The target was Translin from Microbotryomycetes, a member of a family of nucleic acid-binding proteins. The sequence used may cover just one domain.

Target sequence: MVTLSESVATTSAKTLDTPSLKRTRGQSLLDDFAGFRTELDAHQDRRERVIKTSRDITALSKKLIFTLHRITNTPRATVLQEAEAKIAQLRELFIKVHVEVQGDQFWRYEKAISPGMQEYLEGWTFYYYMLHQRIPTLSEAQASLLSPLPAEPSESTTKPNDRTPLVRVTGEDYLGGIADLTGELMRLAIASIGKSLAAATAATGGDKGEDIDDLGSLVRAIKGDLDPLAPYARWLGKKLVVLDQSLSKIELASYNLKVRGAEFPDAQPRWTESDERDSALEAY

The site was a mostly helical surface mixing hydrophobic and charged side chains, and the binder was a 66-residue minibinder with three helices.

Starting binder sequence: DDDDDDDMSSEEREARFRRQLFEALLEKFKKDGHPSPLHRLFFPDDSTIDEAERRLAERLAEEADR

Backbone model:
């Protein structure tokens, strides 16, 4: 019925003042609050699931890093095979995160994801470095976390470069992972010198000095790039301190190899592995 | 944690970080005369870096002519 046809627009005051209209407005408002609270509860539950998965990613990524450090005393093929199995398990955990943040939900939960992502990036870039002897780019790190190719490409209009991220790799997370990677590279380099020094009196003095100098140059260049960023990212200041410590240890190791390579006792230079390991553990 | 994190969404913080990083690396490139490791790691395929490198080269050539 066109009761609106009365065309007594605002003077439908009878309608506005009637108890049924006010109850309808009050009931609609209560329904809005209940719906709003349900949405907040769902968001909190999702956030908690993301946090838990991020912790699982962190734990498994730490195991990946530990596995990779065994390369100094375990056959390379065995170490890489175990690492690749852990990386596959990590991808499954990122699929769980992907389900929670599908669509435009990533940025809502980004802070919950970030700790796991940074640890993953540290471990994965360390793995990549062992394979390729270089640090992967941000694009390459993102490529490690892409959705599978479409199942039926012959029917698809999807192009090869239309793959979407499982989880977006942010620039801050990538940078945090790279900063921490330098510590892992320092630790590996020091452990490798220890083995080289044990053989130094029987060998020509080892080529490990050149590898250490290359690492020192790389870490120094990375620190130089990061120094001007410290005012814009407060978390970076602490990582820059760790980078300085790593650089100092690398430079000392390089000096000792060049000056005392043939004179070193087996595996125990003055700056000692235990001292550097304690510092690296604290940096974690 | 940081005041900037409290005042901005995560997406806005990332976008601001990427801009600040690009600007800082470009300034360092001007000083050094070559791209640095982070420059190449973050922006290997970004044509805006290639364009910035080209513009810098043109400006330096013009200054040398003065």
């Amino acid at each position: 019925m066109v009761t609106l046809s009365e065309s007594v627009a605002t003077t439908s005051a009878k309608t506005l003042d009637t108890p049924s209209l006010k109850r309808t407005r009050g009931q609609s408002l209560l329904d809005d609050f209940a719906g709003f609270r349900t949405e907040l509860d769902a968001h909190q539950d999702r956030r908690e699931r993301v946090i838990k998965t991020s912790r699982d990613i962190t734990a498994l990524s730490k195991k990946l890093i530990f596995t990779l450090h065994r390369i100094t005393n375990t056959p390379r093929a065995t170490v890489l095979q175990e690492a690749e199995a852990k990386i596959a398990q990590l991808r499954e955990l990122f699929i769980k995160v992907h389900v929670e943040v599908q669509g435009d939900q990533f940025w809502r939960y980004e802070k919950a994801i970030s700790p796991g992502m940074q640890e993953y990036l540290e471990g994965w870039t360390f793995y990549y470095y062992m394979l390729h002897q270089r640090i992967p780019t941000l694009s390459e790190a993102q490529a490690s976390l892409l959705s599978p190719l479409p199942a039926e490409p012959s029917e698809s209009t999807t192009k090869p470069n239309d793959r979407t991220p499982l989880v977006r790799v942010t620039g801050e997370d990538y940078l945090g992972g790279i900063a921490d990677l330098t510590g892992e590279l320092m630790r590996l380099a020091i452990a490798s010198i220890g083995k080289s020094l044990a053989a130094a009196t029987a060998a020509t003095g080892g080529d490990k000095g050149e590898d250490i100098d290359d690492l020192g140059s790389l870490v120094r260049a990375i620190k130089g790039d990061l120094d001007p960023l410290a005012p814009y990212a407060r978390w970076l200041g602490k990582k820059l301190v760790v980078l300085d410590q790593s650089l100092s240890k690398i430079e000392l190791a390089s000096y000792n190899l060049k000056v005392r390579g043939a004179e070193f006792p087996d595996a125990q230079p003055r700056w000692t592995e235990s001292d550097e390991r304690d510092s690296a553990l604290e940096a974690y | 944690d940081d005041d900037d994190d409290d005042d901005m969404s995560s997406e806005e913080r990332e976008a601001r970080f990427r801009r600040q990083l690009f600007e800082a690396l470009l300034e360092k490139f001007k000083k050094d005369g070559h791209p640095s490791p982070l420059h190449r790691l973050f922006f290997p395929d970004d044509s805006t870096i290639d364009e910035a490198e080209r513009r810098l080269a043109e400006r330096l050539a013009e200054e040398a002519d003065r």

At the start, the binder's first helix ran from target Trp107 and Glu110, past Gly171 and Leu175, to Tyr232, Leu229 and Asp225. Its second helix reached from target Asp225 toward Tyr174 and Leu138. Every structure and binding effect described here was predicted by computation, not measured. Each variant was made from, and compared with, the best design so far, called the incumbent.

The first variant was Asp46Leu, in the binder loop after the second helix, where the aspartate had no stable contact with the target. Predicted affinity rose, and this became the incumbent. Leu46 made no lasting contact either. Elsewhere, binder Glu14 gained a hydrogen bond to the backbone of target Glu172, while binder Leu38 and Phe42 lost their packing against target Leu175. These shifts did not readily explain the gain.

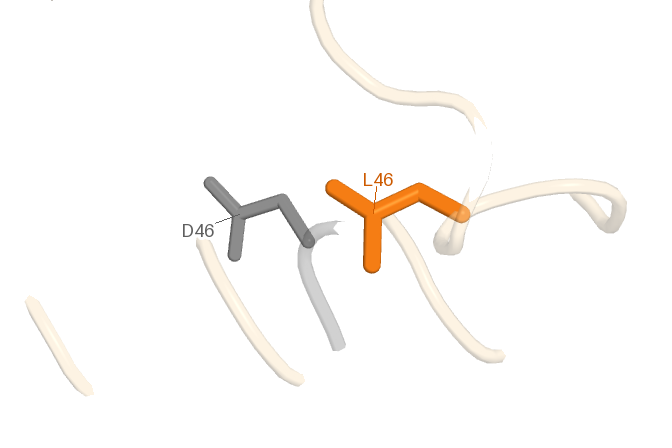
Asp46Leu, with the old binder laid onto the new pose, the old side chain gray and the new one orange; target residues, blue in close-ups, are too distant to be drawn here. These views use one predicted model apiece and draw its polar contacts as dashes; only those that persist from model to model count as bonds in the text.

Ser10Ala + Glu14Ser altered the first helix. Binder Ser10 had hydrogen-bonded to target Glu110, while Glu14 had rested against target Trp107 and Thr170 and bonded to the backbone of Gly171 and Glu172. Predicted affinity was about the same, so the incumbent stayed. Ala10 lost its hydrogen bond, whereas Ser14 still met target Trp107 and bonded to Glu172. Removing a negative charge near that glutamate may have offset the lost contacts.

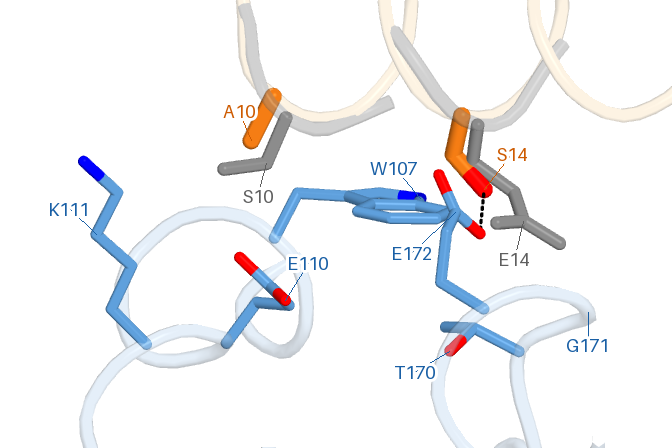
Ser10Ala + Glu14Ser, with target Trp107, Glu110, Lys111, Thr170, Gly171 and Glu172.

Gln20Arg replaced a first-helix glutamine that only grazed target Leu229 and Tyr232. Predicted affinity held level, and the mutation was dropped. Arg20 lay more fully against target Tyr232, as arginine often does with aromatic rings, but the extra contact apparently added little.

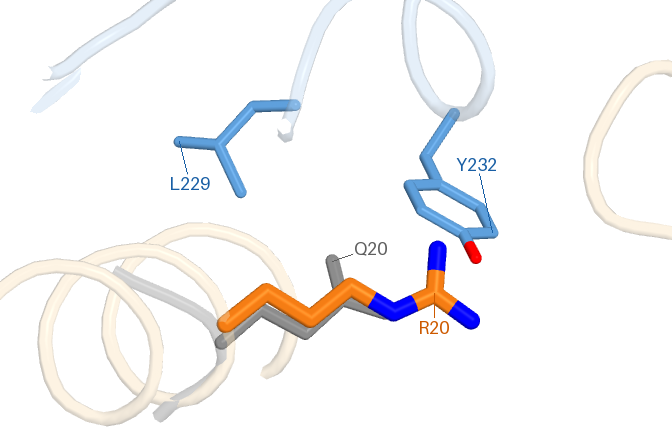
Gln20Arg beside target Leu229 and Tyr232.

Leu25His + Phe42Trp changed both contacting helices. Binder Leu25 had leaned on target Asp225, and binder Phe42 on target Leu138, Gly171 and Tyr174. Predicted affinity fell sharply, and the pair was discarded. His25 scarcely reached target Asp225, while Trp42 contacted target Tyr174, Leu175, Ile178 and Leu226 and hydrogen-bonded to Asp225. Binder Leu38 lost its own backbone bond to that aspartate. The larger ring may have displaced the second helix, although the more polar residue at position 25 could also have been responsible.

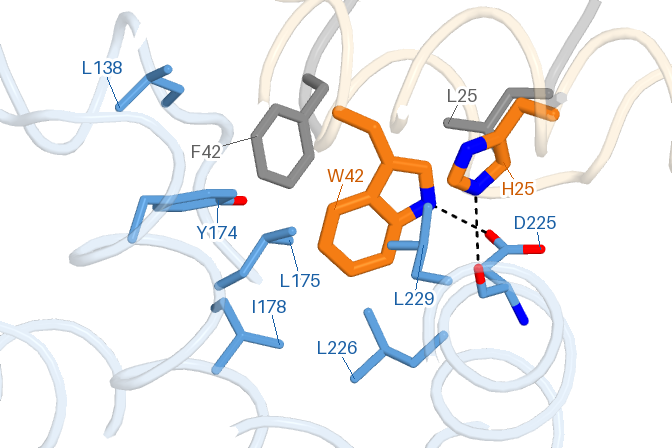
Leu25His + Phe42Trp among target Leu138, Tyr174, Leu175, Ile178, Asp225, Leu226 and Leu229.

Ser10Ala alone removed the binder hydroxyl that bonded to target Glu110. There was no appreciable change in predicted affinity, and the serine stayed. Ala10 only brushed target Trp107 and Glu110. The hydrogen bond therefore seemed dispensable, perhaps because water could satisfy the glutamate equally well.

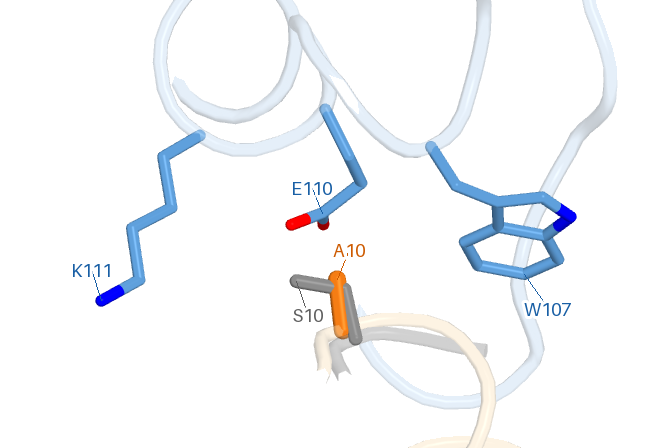
Ser10Ala near target Trp107, Glu110 and Lys111.

Asp1Glu + Ser36Tyr changed the binder's N-terminal residue, in marginal contact with target Arg234, and the loop serine just before the second helix, which hydrogen-bonded to target Asp225. Predicted affinity was far lower, and neither mutation was kept. The variant could not be placed reliably on the target, leaving its contacts unknown. A tyrosine plausibly could not fit where the serine had bonded, though this pair did not isolate that effect.

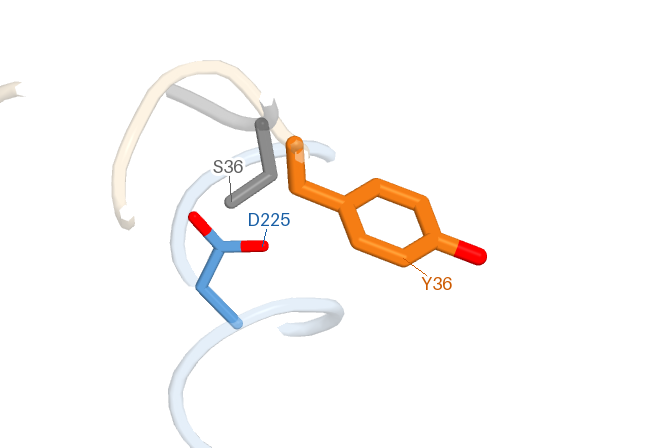
Ser36Tyr with target Asp225.

In Glu14Asp + Arg59Phe, the binder glutamate had touched target Trp107 and Thr170 and bonded to the backbone of Gly171 and Glu172. The arginine, in the third helix, had no persistent target contact. Predicted affinity hardly moved, leaving the incumbent in place. Asp14 retained the packing and the bond to target Gly171, and Phe59 stayed out of the interface. A shorter side chain seemed sufficient at position 14.

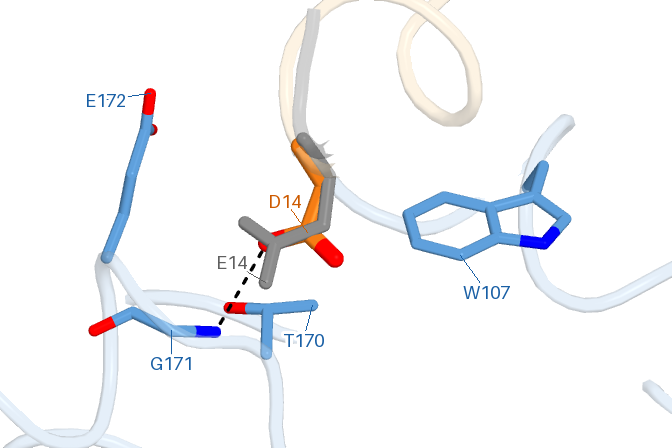
Glu14Asp with target Trp107, Thr170, Gly171 and Glu172.

Asp1Gly removed the N-terminal side chain that had skimmed target Arg234. Predicted affinity was essentially unchanged, and the variant was set aside. Gly1 had no regular target partner, suggesting that the glancing contact between opposite charges had been worth little.

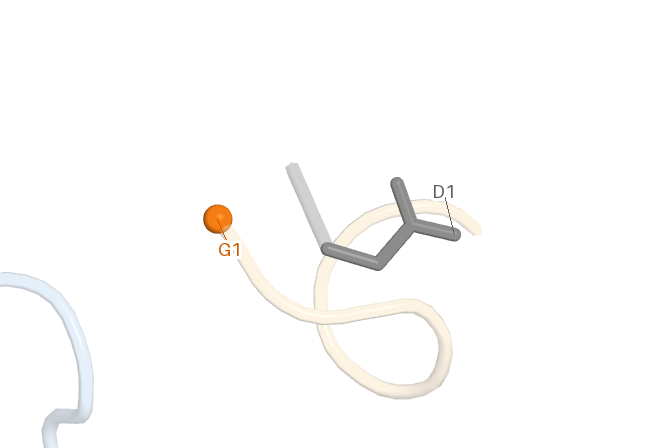
Asp1Gly, with the old binder laid onto the new pose and no target residue near enough to draw.

Phe42Glu put an acid in place of the second-helix ring that sat against target Leu138, Gly171 and Tyr174. Predicted affinity fell steeply, so the phenylalanine was retained. No dependable bound structure emerged. The likely cost was the loss of nonpolar packing, together with the difficulty of stripping water from a carboxylate at a hydrophobic patch.

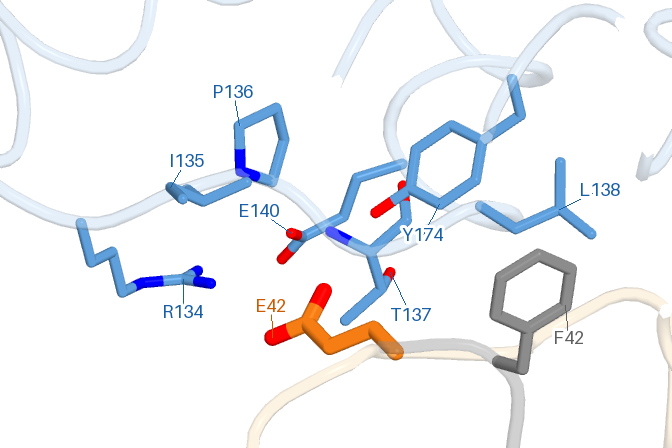
Phe42Glu, with the variant laid onto the earlier design's pose, near target Arg134 through Leu138, Glu140 and Tyr174.

Glu11Leu exchanged a first-helix glutamate that rested on target Trp107. Predicted affinity stayed about where it was, and the incumbent stood. Leu11 rested on the same ring, and binder Leu38 and Phe42 regained contact with target Leu175. The glutamate's methylene groups may already have supplied what packing the tryptophan could use.

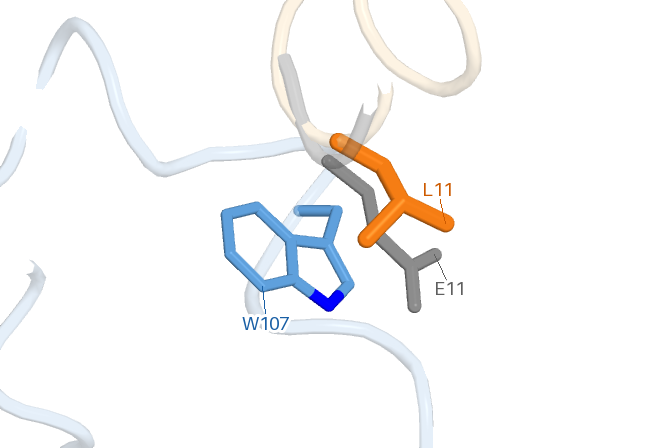
Glu11Leu beside target Trp107.

Ser36His replaced the binder serine that hydrogen-bonded to target Asp225. The variant had much lower predicted affinity and was rejected. His36 made only faint contact with the aspartate, the hydrogen bond was gone, and binder Phe17 lost contact with target Trp235. Taken with the earlier tyrosine variant, this suggested that the position needed a small hydrogen-bond donor, since a ring would hold its polar group too far from the backbone.

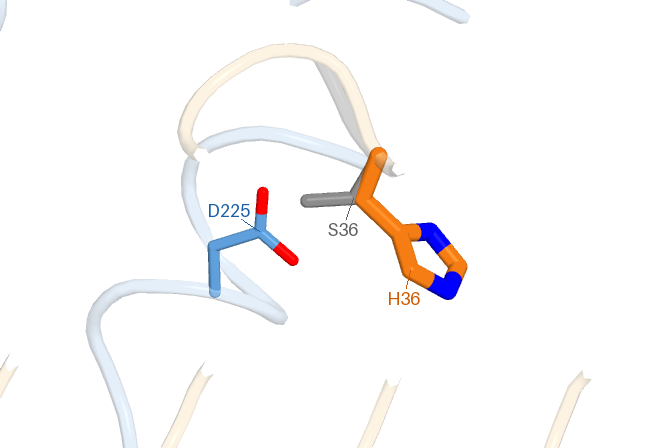
Ser36His with target Asp225.

Phe22Leu changed a first-helix residue with no sustained target contact. Predicted affinity was higher, and the mutation joined Asp46Leu in the incumbent. Leu22 also stayed off the target, but binder Arg13 gained a salt bridge to target Glu110, and binder Leu38 and Phe42 again met target Leu175. The smaller side chain may have let the helices settle differently. The Leu175 contacts alone were an unlikely explanation, having also returned in neutral variants.

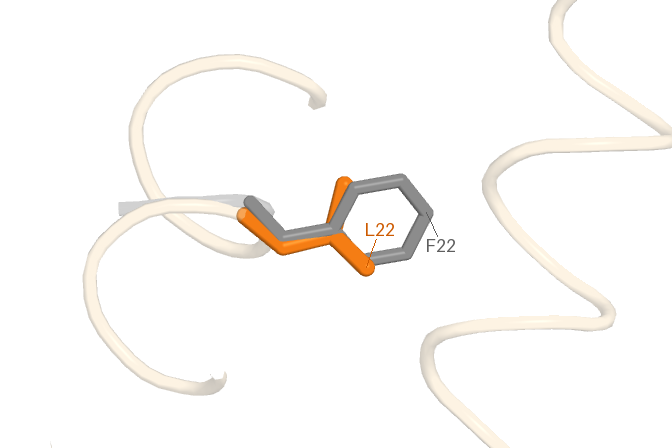
Phe22Leu, with no target residue close enough to be shown.

Glu11Lys + Ala24Val reversed the charge of the binder residue on target Trp107 and enlarged a first-helix alanine that just reached target Leu229. Predicted affinity remained similar, and the pair was not adopted. Lys11 still lay on the tryptophan, Val24 fitted against target Pro228 and Leu229, and binder Arg13 lost its salt bridge. Either the added packing was worth little or the two mutations offset each other.

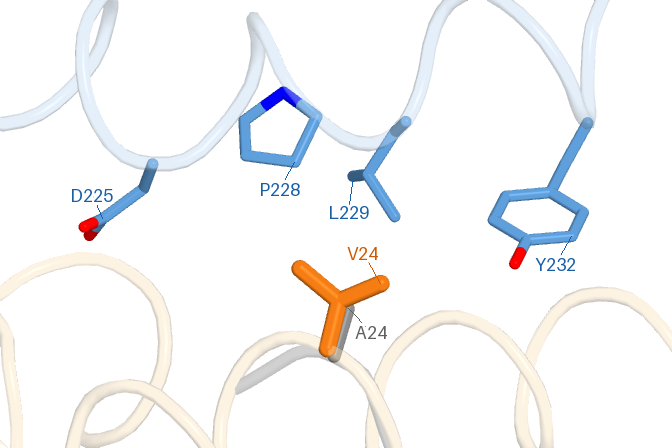
Ala24Val with target Asp225, Pro228, Leu229 and Tyr232.

Leu21Ile + Pro37Val altered a first-helix leucine touching target Leu229 and the proline that opened the second helix, against target Ala221. Predicted affinity rose, and both mutations were carried forward. Ile21 kept the Leu229 contact, and Val37 formed a backbone hydrogen bond to target Asp225. Binder Phe17 gained contact with target Tyr232, and binder Leu25 shifted from target Asp225 to Leu229. Binder Arg13 lost its salt bridge, and Leu38 its contact with target Leu175.

Unlike proline, valine has a backbone NH, and such groups at the start of a helix are natural partners for a carboxylate. That was a plausible source of the gain, but neither mutation was tested alone.

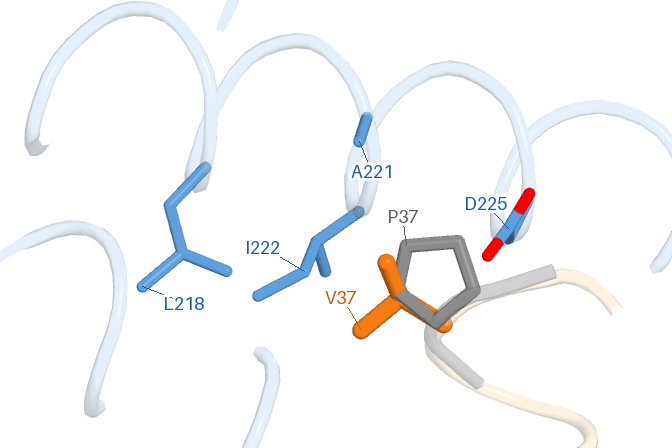
Pro37Val with target Leu218, Ala221, Ile222 and Asp225.

Phe42Met replaced the binder ring that now contacted target Leu138, Gly171, Tyr174 and Leu175. Predicted affinity was comparable, and the incumbent kept phenylalanine. Met42 held on to target Gly171 and Tyr174, binder Leu38 picked up target Leu175, and binder Pro44 lost target Thr137. A flexible hydrophobic chain could apparently stand in for the ring where a charged one could not.

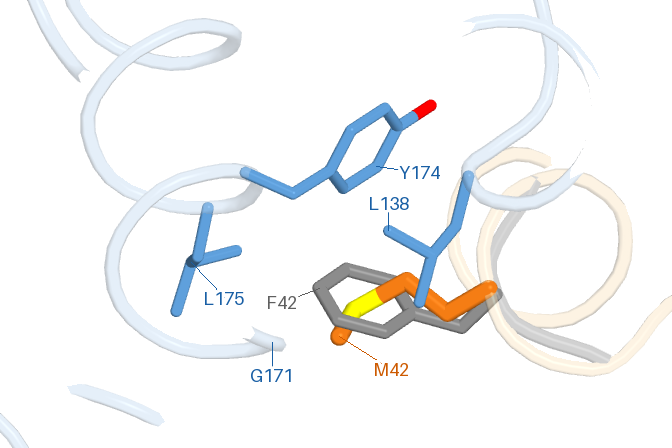
Phe42Met among target Leu138, Gly171, Tyr174 and Leu175.

Gln20Arg was tried on the updated incumbent, whose glutamine already lay against target Tyr232. Predicted affinity showed no real change, and the mutation was left out. Arg20 contacted the same tyrosine while binder Phe17 lost touch with it, so the longer side chain seemed to bring no net benefit.

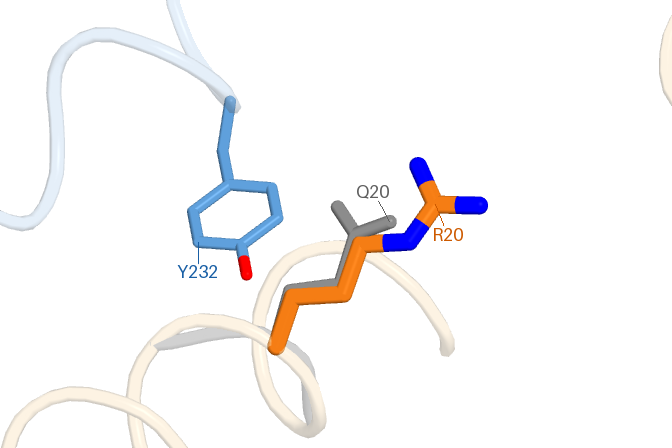
Gln20Arg beside target Tyr232.

Ser10Ala was also repeated, with the binder serine now resting on target Trp107 and no longer bonded to Glu110. Predicted affinity was again level, and the serine remained. Ala10 preserved the tryptophan contact, which presumably had no need of a hydroxyl.

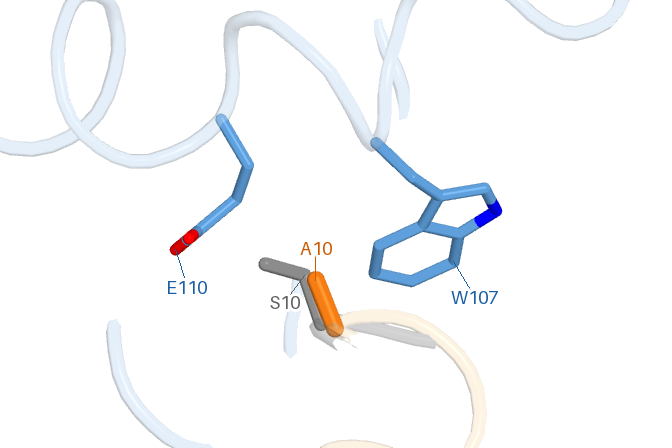
Ser10Ala with target Trp107 and Glu110.

The best design carried Leu21Ile + Phe22Leu + Pro37Val + Asp46Leu. Its predicted affinity was far higher than that of the starting binder, and its interface was modelled with confidence.

Final binder sequence: DDDDDDDMSSEEREARFRRQILEALLEKFKKDGHPSVLHRLFFPDLSTIDEAERRLAERLAEEADR

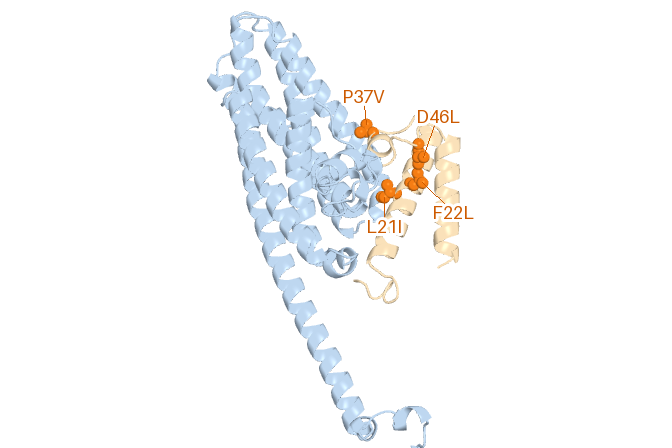
The whole final complex, with the target pale blue, the binder pale orange and the side chains that differ from the start as orange spheres.

The predictions favored a binder that surrounded target Asp225 with polar partners: the Ser36 hydroxyl, the backbone of Val37 and Leu38, and a salt bridge from Lys28. This argued for a small donor at binder position 36 and, more tentatively, a residue other than proline at 37. They also favored a hydrophobic side chain such as phenylalanine or methionine at binder position 42, against target Gly171 and Tyr174. Binder Ile21 and Leu25 covered target Leu229, while binder Phe17, Leu38 and Leu41 supplied further nonpolar packing, although these three, like Lys28, were never varied.

Binder positions 10, 11, 14 and 20 tolerated the substitutions tried without benefit, whereas leucines at 22 and 46 raised predicted affinity with no steady contact of their own. The predictions disfavored a ring at position 36, an acid at 42, and the combination of histidine at 25 with tryptophan at 42.